# Side-chain replacements in a nanobody against an ACT domain-containing protein

The target was an ACT domain-containing protein from unclassified Elusimicrobiota, possibly a single domain of it.

Target sequence: MATQKKECYRTSIVFSLKDKVGALLSALKSFKKYRINLTRIVSRPDINKEWEYIFFIEIEGKKDSPNVKKALSELKSNTCSIYVLGTYPLKIV

Starting nanobody, numbered sequentially like the target: QVQLQESGGGLVQAGGSLRLSCAASGNTSSIKYAGWYRQAPGKEREFVAAILGASFIVYADSVKGRFTISRDNAKNTVYLQMNSLKPEDTAVYYCASSSLDYWGQGTQVTVSS

In silico complex, binder last:
């Protein structure tokens, strides 16, 4: 139907990591591997778990697209917890 | 699935305040993770704020310091308190929760100069 990329998507994701060497790098490598651009990253310590950080990220892409699904699967295996807040369309042009 | 109902929009003068509500209902209880998004005419839908579990809150830079997101777990409701409103905040505001493919109708906020 669309004759060009009239609708792009972003996906908002929340995940947590242990506060240890290389944890964030390992978690984010999947996005580079599947060529997924991050448009936002914010983090803070988990108040209830001293040794964990919570991350909020936004990526370009639908949660159900093949490359995003693969990236999220790898992210899941590298995180203590992961939660997809939602995918929403962007108006193009 | 959780169903979300936005309310609280309206017309307000620049510098004014509004409080938006996002009430959840459906087969399960809590809005553990929720966010507010907005879309102005002719613009991309954009992220506004998210509340992520007990204490993790994220704001877009454009609203930081002016908007406050909060949650009332007993009422299963998420709020967006909007202060110091600007004409640029004029948009339809949408509430979203994880695993929803449904966006509500949204609530219109119009800020006049």
């Amino acid at each position: 139907m669309a004759t060009q990329k009239k609708e792009c998507y972003r996906t908002s994701i929340v995940f947590s990591l242990k506060d240890k060497v290389g944890a964030l790098l390992s978690a984010l490598k999947s996005f580079k591997k599947y060529r997924i651009n991050l448009t936002r990253i914010v983090s803070r310590p988990d108040i209830n778990k001293e040794w964990e950080y919570i991350f909020f990220i936004e990526i370009e892409g639908k949660k159900d697209s093949p490359n995003v699904k693969k990236a999220l699967s790898e992210l899941k295996s590298n995180t203590c917890s992961i939660y997809v807040l939602g995918t929403y369309p962007l108006k193009i042009v | 699935q959780v169903q979300l109902q936005e309310s609280g929009g309206g017309l307000v003068q620049a510098g004014g305040s509004l409080r938006l509500s996002c009430a959840a209902s459906g087969n399960t209880s809590s809005i553990k993770y929720a966010g507010w998004y907005r879309q102005a005419p002719g613009k991309e839908r954009e992220f506004v704020a998210a509340i992520l579990g007990a204490s993790f809150i994220v704001y877009a830079d454009s609203v930081k310091g002016r908007f406050t997101i909060s949650r009332d777990n007993a009422k299963n409701t998420v709020y967006l308190q909007m202060n110091s409103l600007k004409p640029e905040d004029t948009a339809v505001y949408y509430c979203a929760s994880s695993s929803l493919d449904y966006w509500g109708q949204g609530t219109q906020v119009t800020v006049s100069s």

All structures and binding effects described here were computed, and none was measured.

## 1. A34F, F56H, S98W

The starting nanobody served as the template, the best design so far. Its Ala34 had no steady contact, its Phe56 lay against target Ser43, Arg44, Ile54, Phe55 and Phe56, and its Ser98 met target Tyr83 and Leu85. Together, the replacements were predicted to destabilize the complex. No reliable pose emerged, so crowding and lost hydrophobic packing remained only possible causes.

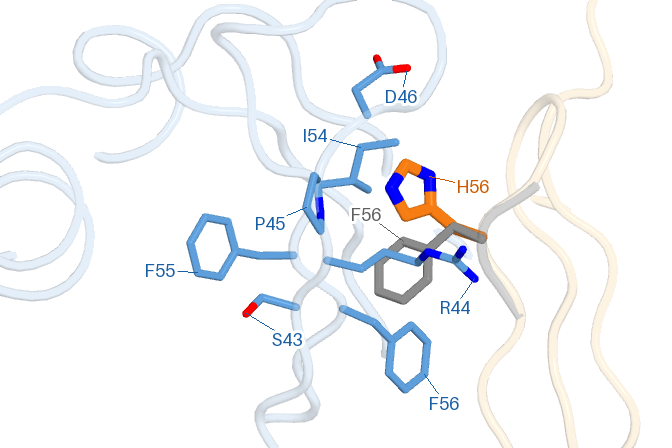
F56H laid onto the template's pose near target Arg44, Ile54 and Phe56, with the old side chain gray, the new one orange and target residues blue. These views use one predicted model apiece and draw its polar contacts as dashes; the text follows the consensus of the predictions, so the two can differ.

## 2. S55R

Binder Ser55, in CDR2, rested on target Ile47. Arginine here was expected to leave affinity about the same. It kept that contact and hydrogen-bonded to target Asn48, perhaps gaining little because water competes for exposed polar groups. The template was retained.

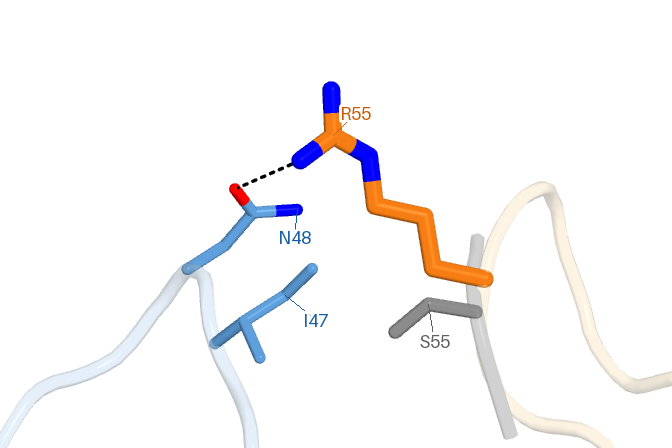
S55R beside target Ile47 and Asn48.

## 3. A34L, S55P, D101F

Binder Ala34 lacked a steady partner, Ser55 touched target Ile47, and Asp101 in CDR3 formed a salt bridge with target Lys63. This mutant was expected to reduce affinity and could not be placed with confidence. Phenylalanine cannot pair with a charge, but either accompanying replacement might also have mattered.

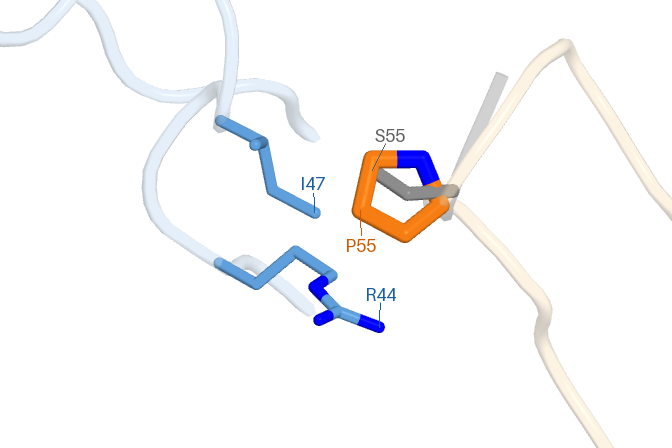
S55P laid onto the template's pose near target Arg44 and Ile47.

## 4. S97T

Ser97 in the binder's CDR3 only grazed target Leu85. Predicted stability was essentially unchanged with threonine. Its extra methyl group apparently found little to grip, and neighboring Ser98 lost contact with target Tyr83. The replacement was not kept.

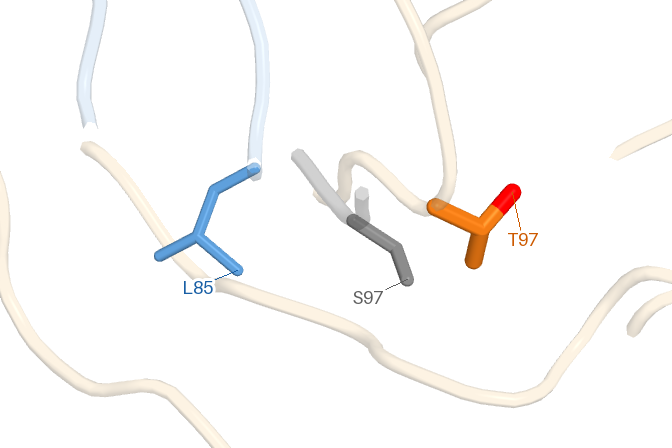
S97T near target Leu85.

## 5. I57M

Ile57 in the binder's CDR2 made glancing contact with target Arg44. The mutant was expected to bind about as well as the template, which stayed. Methionine found no steady partner, and small gains elsewhere, including a hydrogen bond from binder Trp103 to the backbone of target Thr87, brought no evident benefit.

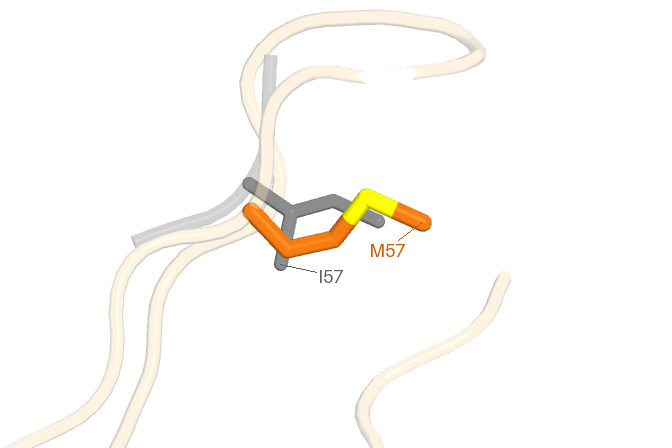
I57M, with no target residue close enough to draw.

## 6. L52D, S55W, S98I

Binder Leu52 sat against target Val14, Ser55 against Ile47, and Ser98 against Tyr83 and Leu85. The combination was predicted to destabilize the complex, and its pose was uncertain. Placing a carboxylate against a valine was plausibly costly, although none of the replacements was isolated.

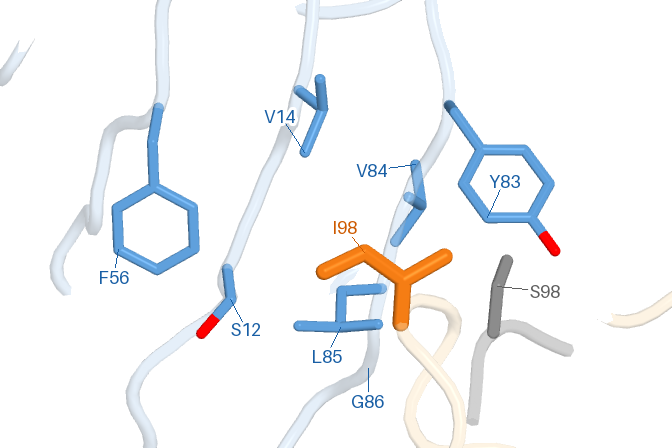
S98I laid onto the template's pose near target Tyr83, Val84 and Leu85.

## 7. L52W, A54S, D101E

Binder Leu52 contacted target Val14, Ala54 brushed Asn48, and Asp101 paired with Lys63. These replacements were expected to enhance affinity greatly, and the mutant became the template.

Trp52 spanned target Val14, Tyr83 and Leu85, Ser54 had no steady contact, and Glu101 preserved the salt bridge. Binder Leu100 also gained a backbone-to-backbone hydrogen bond with target Leu85. The broad indole ring probably covered the hydrophobic strands better, though this mutant alone could not assign the credit.

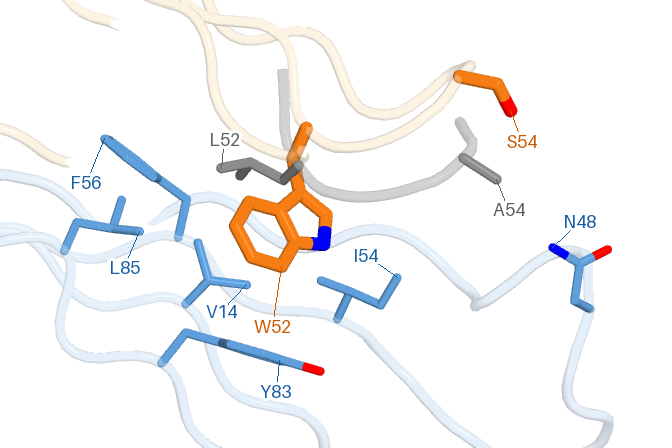
L52W and A54S near target Val14, Asn48, Tyr83 and Leu85.

## 8. K32Y, Y33V, S98A

In the binder's CDR1, Lys32 hydrogen-bonded to target Tyr83, and Tyr33 lay on target Phe56 and Leu85. Binder Ser98 skimmed Leu85. A large reduction in affinity was predicted. With no dependable pose, contacts could not show which replacement was responsible.

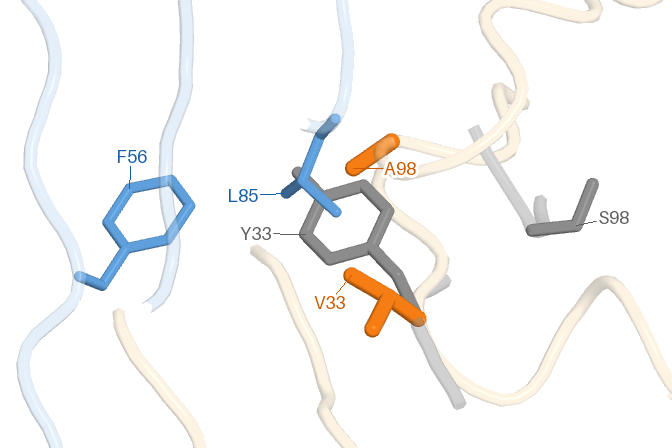
Y33V and S98A laid onto the template's pose near target Phe56 and Leu85.

## 9. W52I, V58E, L100Q

Binder Trp52 covered target Val14, Tyr83 and Leu85, while Val58 met target Val42 and Phe56. Binder Leu100 lay along target Leu85, Gly86 and Tyr88. The mutant was predicted to destabilize the complex severely and had no convincing pose. Shrinking one nonpolar side chain and making the others polar probably stripped away hydrophobic packing.

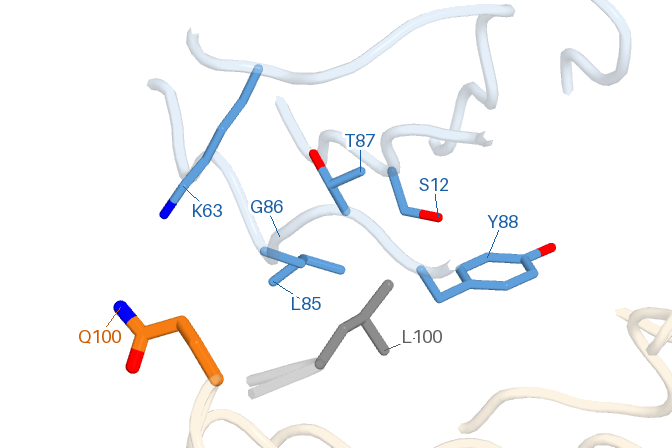
L100Q laid onto the template's pose near target Leu85, Gly86 and Tyr88.

## 10. T28S

Thr28 in the binder's CDR1 made no lasting contact. Serine was expected to have no appreciable effect on affinity. It too stayed clear of the target, which likely explained the tolerance, and the template stood.

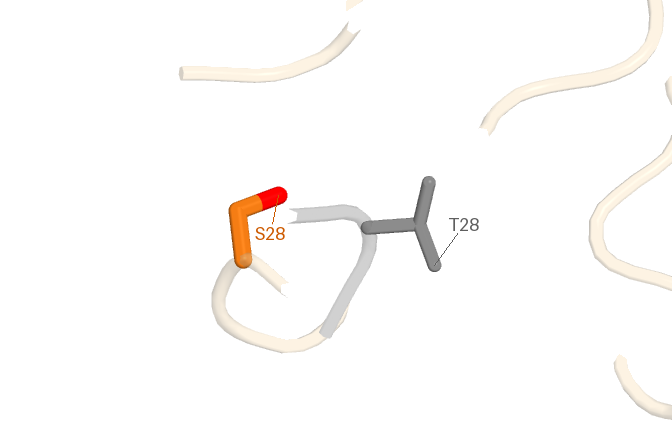
T28S, with no target residue within drawing range.

## 11. W52Y

Binder Trp52, in CDR2, bridged target Val14, Tyr83 and Leu85. Tyrosine was predicted to destabilize the complex greatly. Of those partners it retained only Tyr83. This single replacement suggested that aromatic character was insufficient and that the position needed the breadth of the indole.

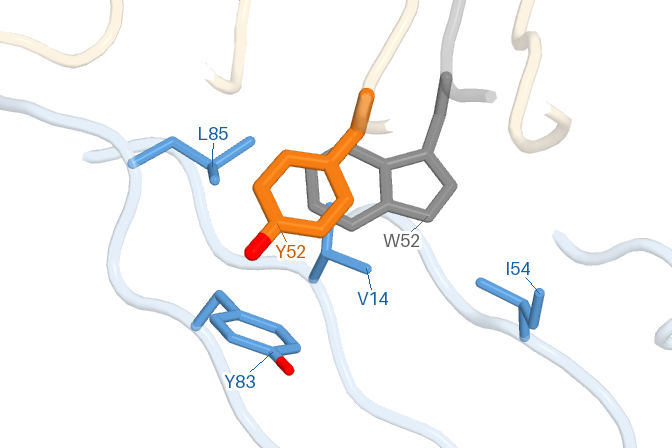
W52Y among target Val14, Ile54, Tyr83 and Leu85.

## 12. S98R, S99F, L100F

In the binder's CDR3, Ser98 and Ser99 lightly touched target Leu85. Binder Leu100 hydrogen-bonded to it through the backbone and also met Gly86 and Tyr88. Expected affinity fell sharply, and no trustworthy pose was found. Consecutive bulky residues may not have fitted so near the target strand.

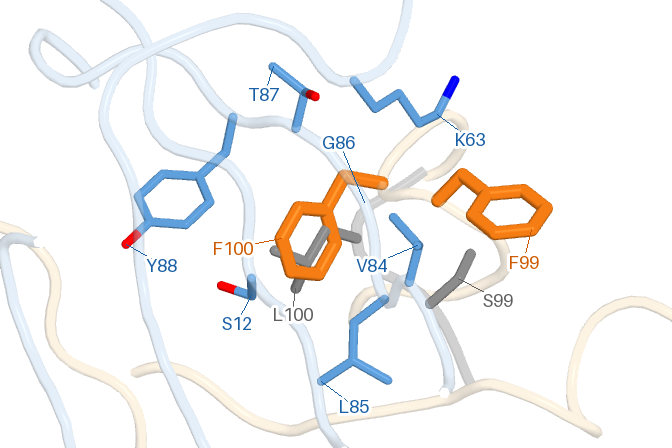
L100F and S99F laid onto the template's pose near target Val84, Leu85 and Tyr88.

## 13. Y33V, S55R, S99G

Binder Tyr33 rested on target Phe56 and Leu85, while Ser55 grazed Ile47 and Ser99 grazed Leu85. The mutant was predicted to stabilize the complex and became the template.

The pose shifted. Val33 contacted target Val14, Tyr83 and Leu85, and Gly99 brushed Val84. Arg55 formed salt bridges with target Asp46 and Glu52 and a backbone hydrogen bond with Ile47, despite lying near the like-charged Lys49. Since S55R alone had been neutral in the starting design, the shift may have brought these acids within reach.

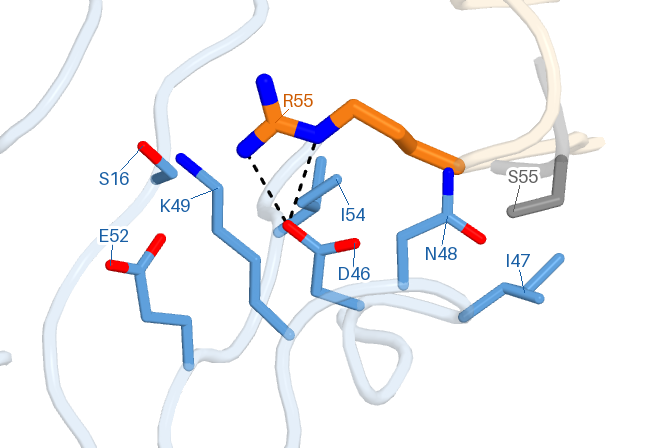
S55R near target Asp46, Ile47, Lys49 and Glu52, with the old binder laid onto the new pose.

## 14. S98A

Binder Ser98 now leaned on target Tyr83. Alanine was expected to enhance affinity, and it was carried forward.

Ala98 kept that contact, while binder Trp52 gained target Phe15, Trp103 gained Thr87, and Glu101 paired again with Lys63. Val33 lost target Leu85. Removing a hydroxyl beside the aromatic ring may have allowed a closer fit. With Y33V and S98A both accepted, suspicion for mutant 8 fell on K32Y, although the background differed.

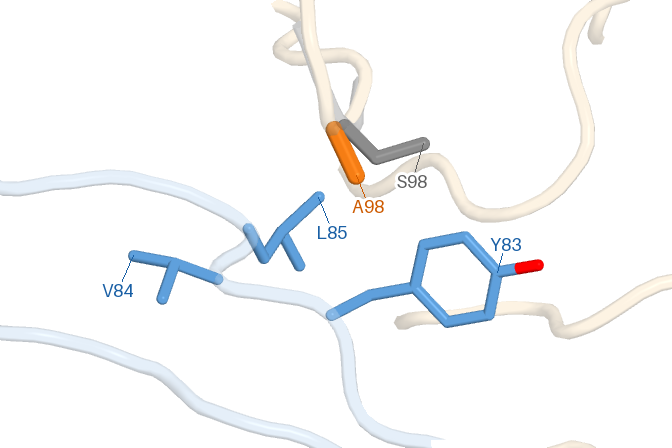
S98A beside target Tyr83, Val84 and Leu85.

## 15. R55K, F56G, A98L

Binder Arg55 paired with target Asp46 and Glu52, binder Phe56 lay on target Val14, Arg44, Ile54 and Phe56, and binder Ala98 touched Tyr83. Marked destabilization of the complex was predicted.

In a shifted pose, Lys55 merely brushed target Asn48 and Gly56 had no steady contact, although Leu98 still met Tyr83. Losing both the salt bridges and the aromatic ring probably unseated CDR2.

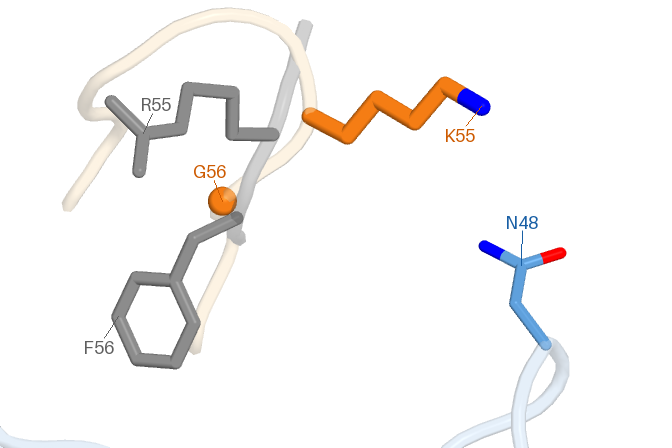
R55K and F56G near target Asn48, with the old binder laid onto the new pose.

## 16. V33I, R55K, E101Q

Binder Val33 contacted target Val14 and Tyr83, Arg55 engaged Asp46 and Glu52, and Glu101 paired with Lys63. The replacements were expected to reduce affinity. Ile33 lost Val14, Lys55 held Asp46 but not Glu52, and neutral Gln101 had no steady partner. Weaker charge pairing was a likely cause, though poorer packing may have contributed.

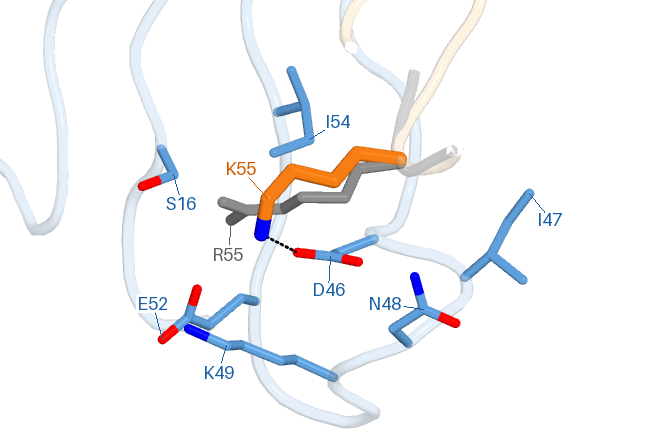
R55K near target Asp46, Lys49 and Glu52.

## 17. V58P

Val58 in the binder's CDR2 sat against target Val42 and Phe56. Proline was predicted to destabilize the complex strongly. It kept only the phenylalanine contact, and binder Arg55 lost its backbone bond to target Ile47. Proline's constrained backbone probably distorted the neighboring segment.

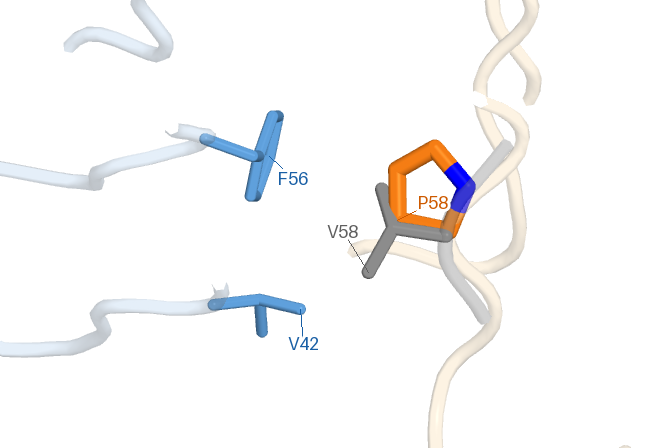
V58P beside target Val42 and Phe56.

## What the predictions favored

The best design was mutant 14, carrying Y33V, L52W, A54S, S55R, S98A, S99G and D101E. It was expected to enhance affinity greatly over the start, and its interface was modelled with moderate confidence.

Final sequence: QVQLQESGGGLVQAGGSLRLSCAASGNTSSIKVAGWYRQAPGKEREFVAAIWGSRFIVYADSVKGRFTISRDNAKNTVYLQMNSLKPEDTAVYYCASAGLEYWGQGTQVTVSS

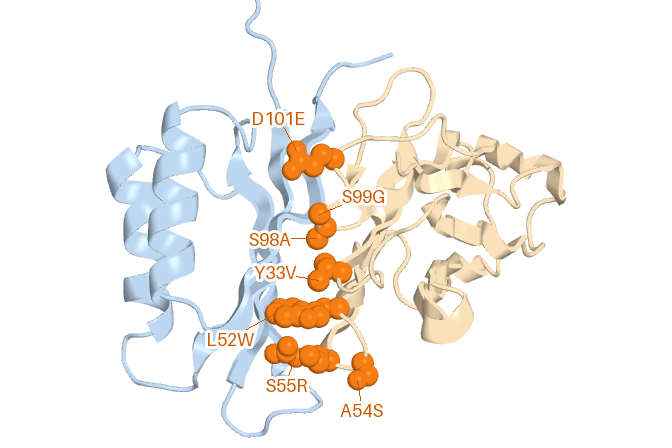
The final complex, with the target pale blue, the binder pale orange and side chains differing from the start as orange spheres.

The predictions favored nonpolar coverage of the target's strands around Val14, Ile54, Phe56 and Tyr83. On the binder, this meant tryptophan at 52, phenylalanine at 56, valine at 33 and 58, and a small alanine at 98. Single replacements supported the choices at 52, 58 and 98 most directly. Framework Tyr37, Arg45, Phe47 and Trp103 extended the contact over target Phe56, Leu85 and Tyr88, though they were never varied.

Around this core, the models favored complementary charges: binder arginine at 55 for target Asp46 and Glu52, and an acid at 101 for target Lys63. They disfavored tyrosine at binder position 52 and proline at 58. Mutants with bulky residues at 34, 98 or 99, or with charges on the hydrophobic patch, also fared poorly, though always alongside other replacements.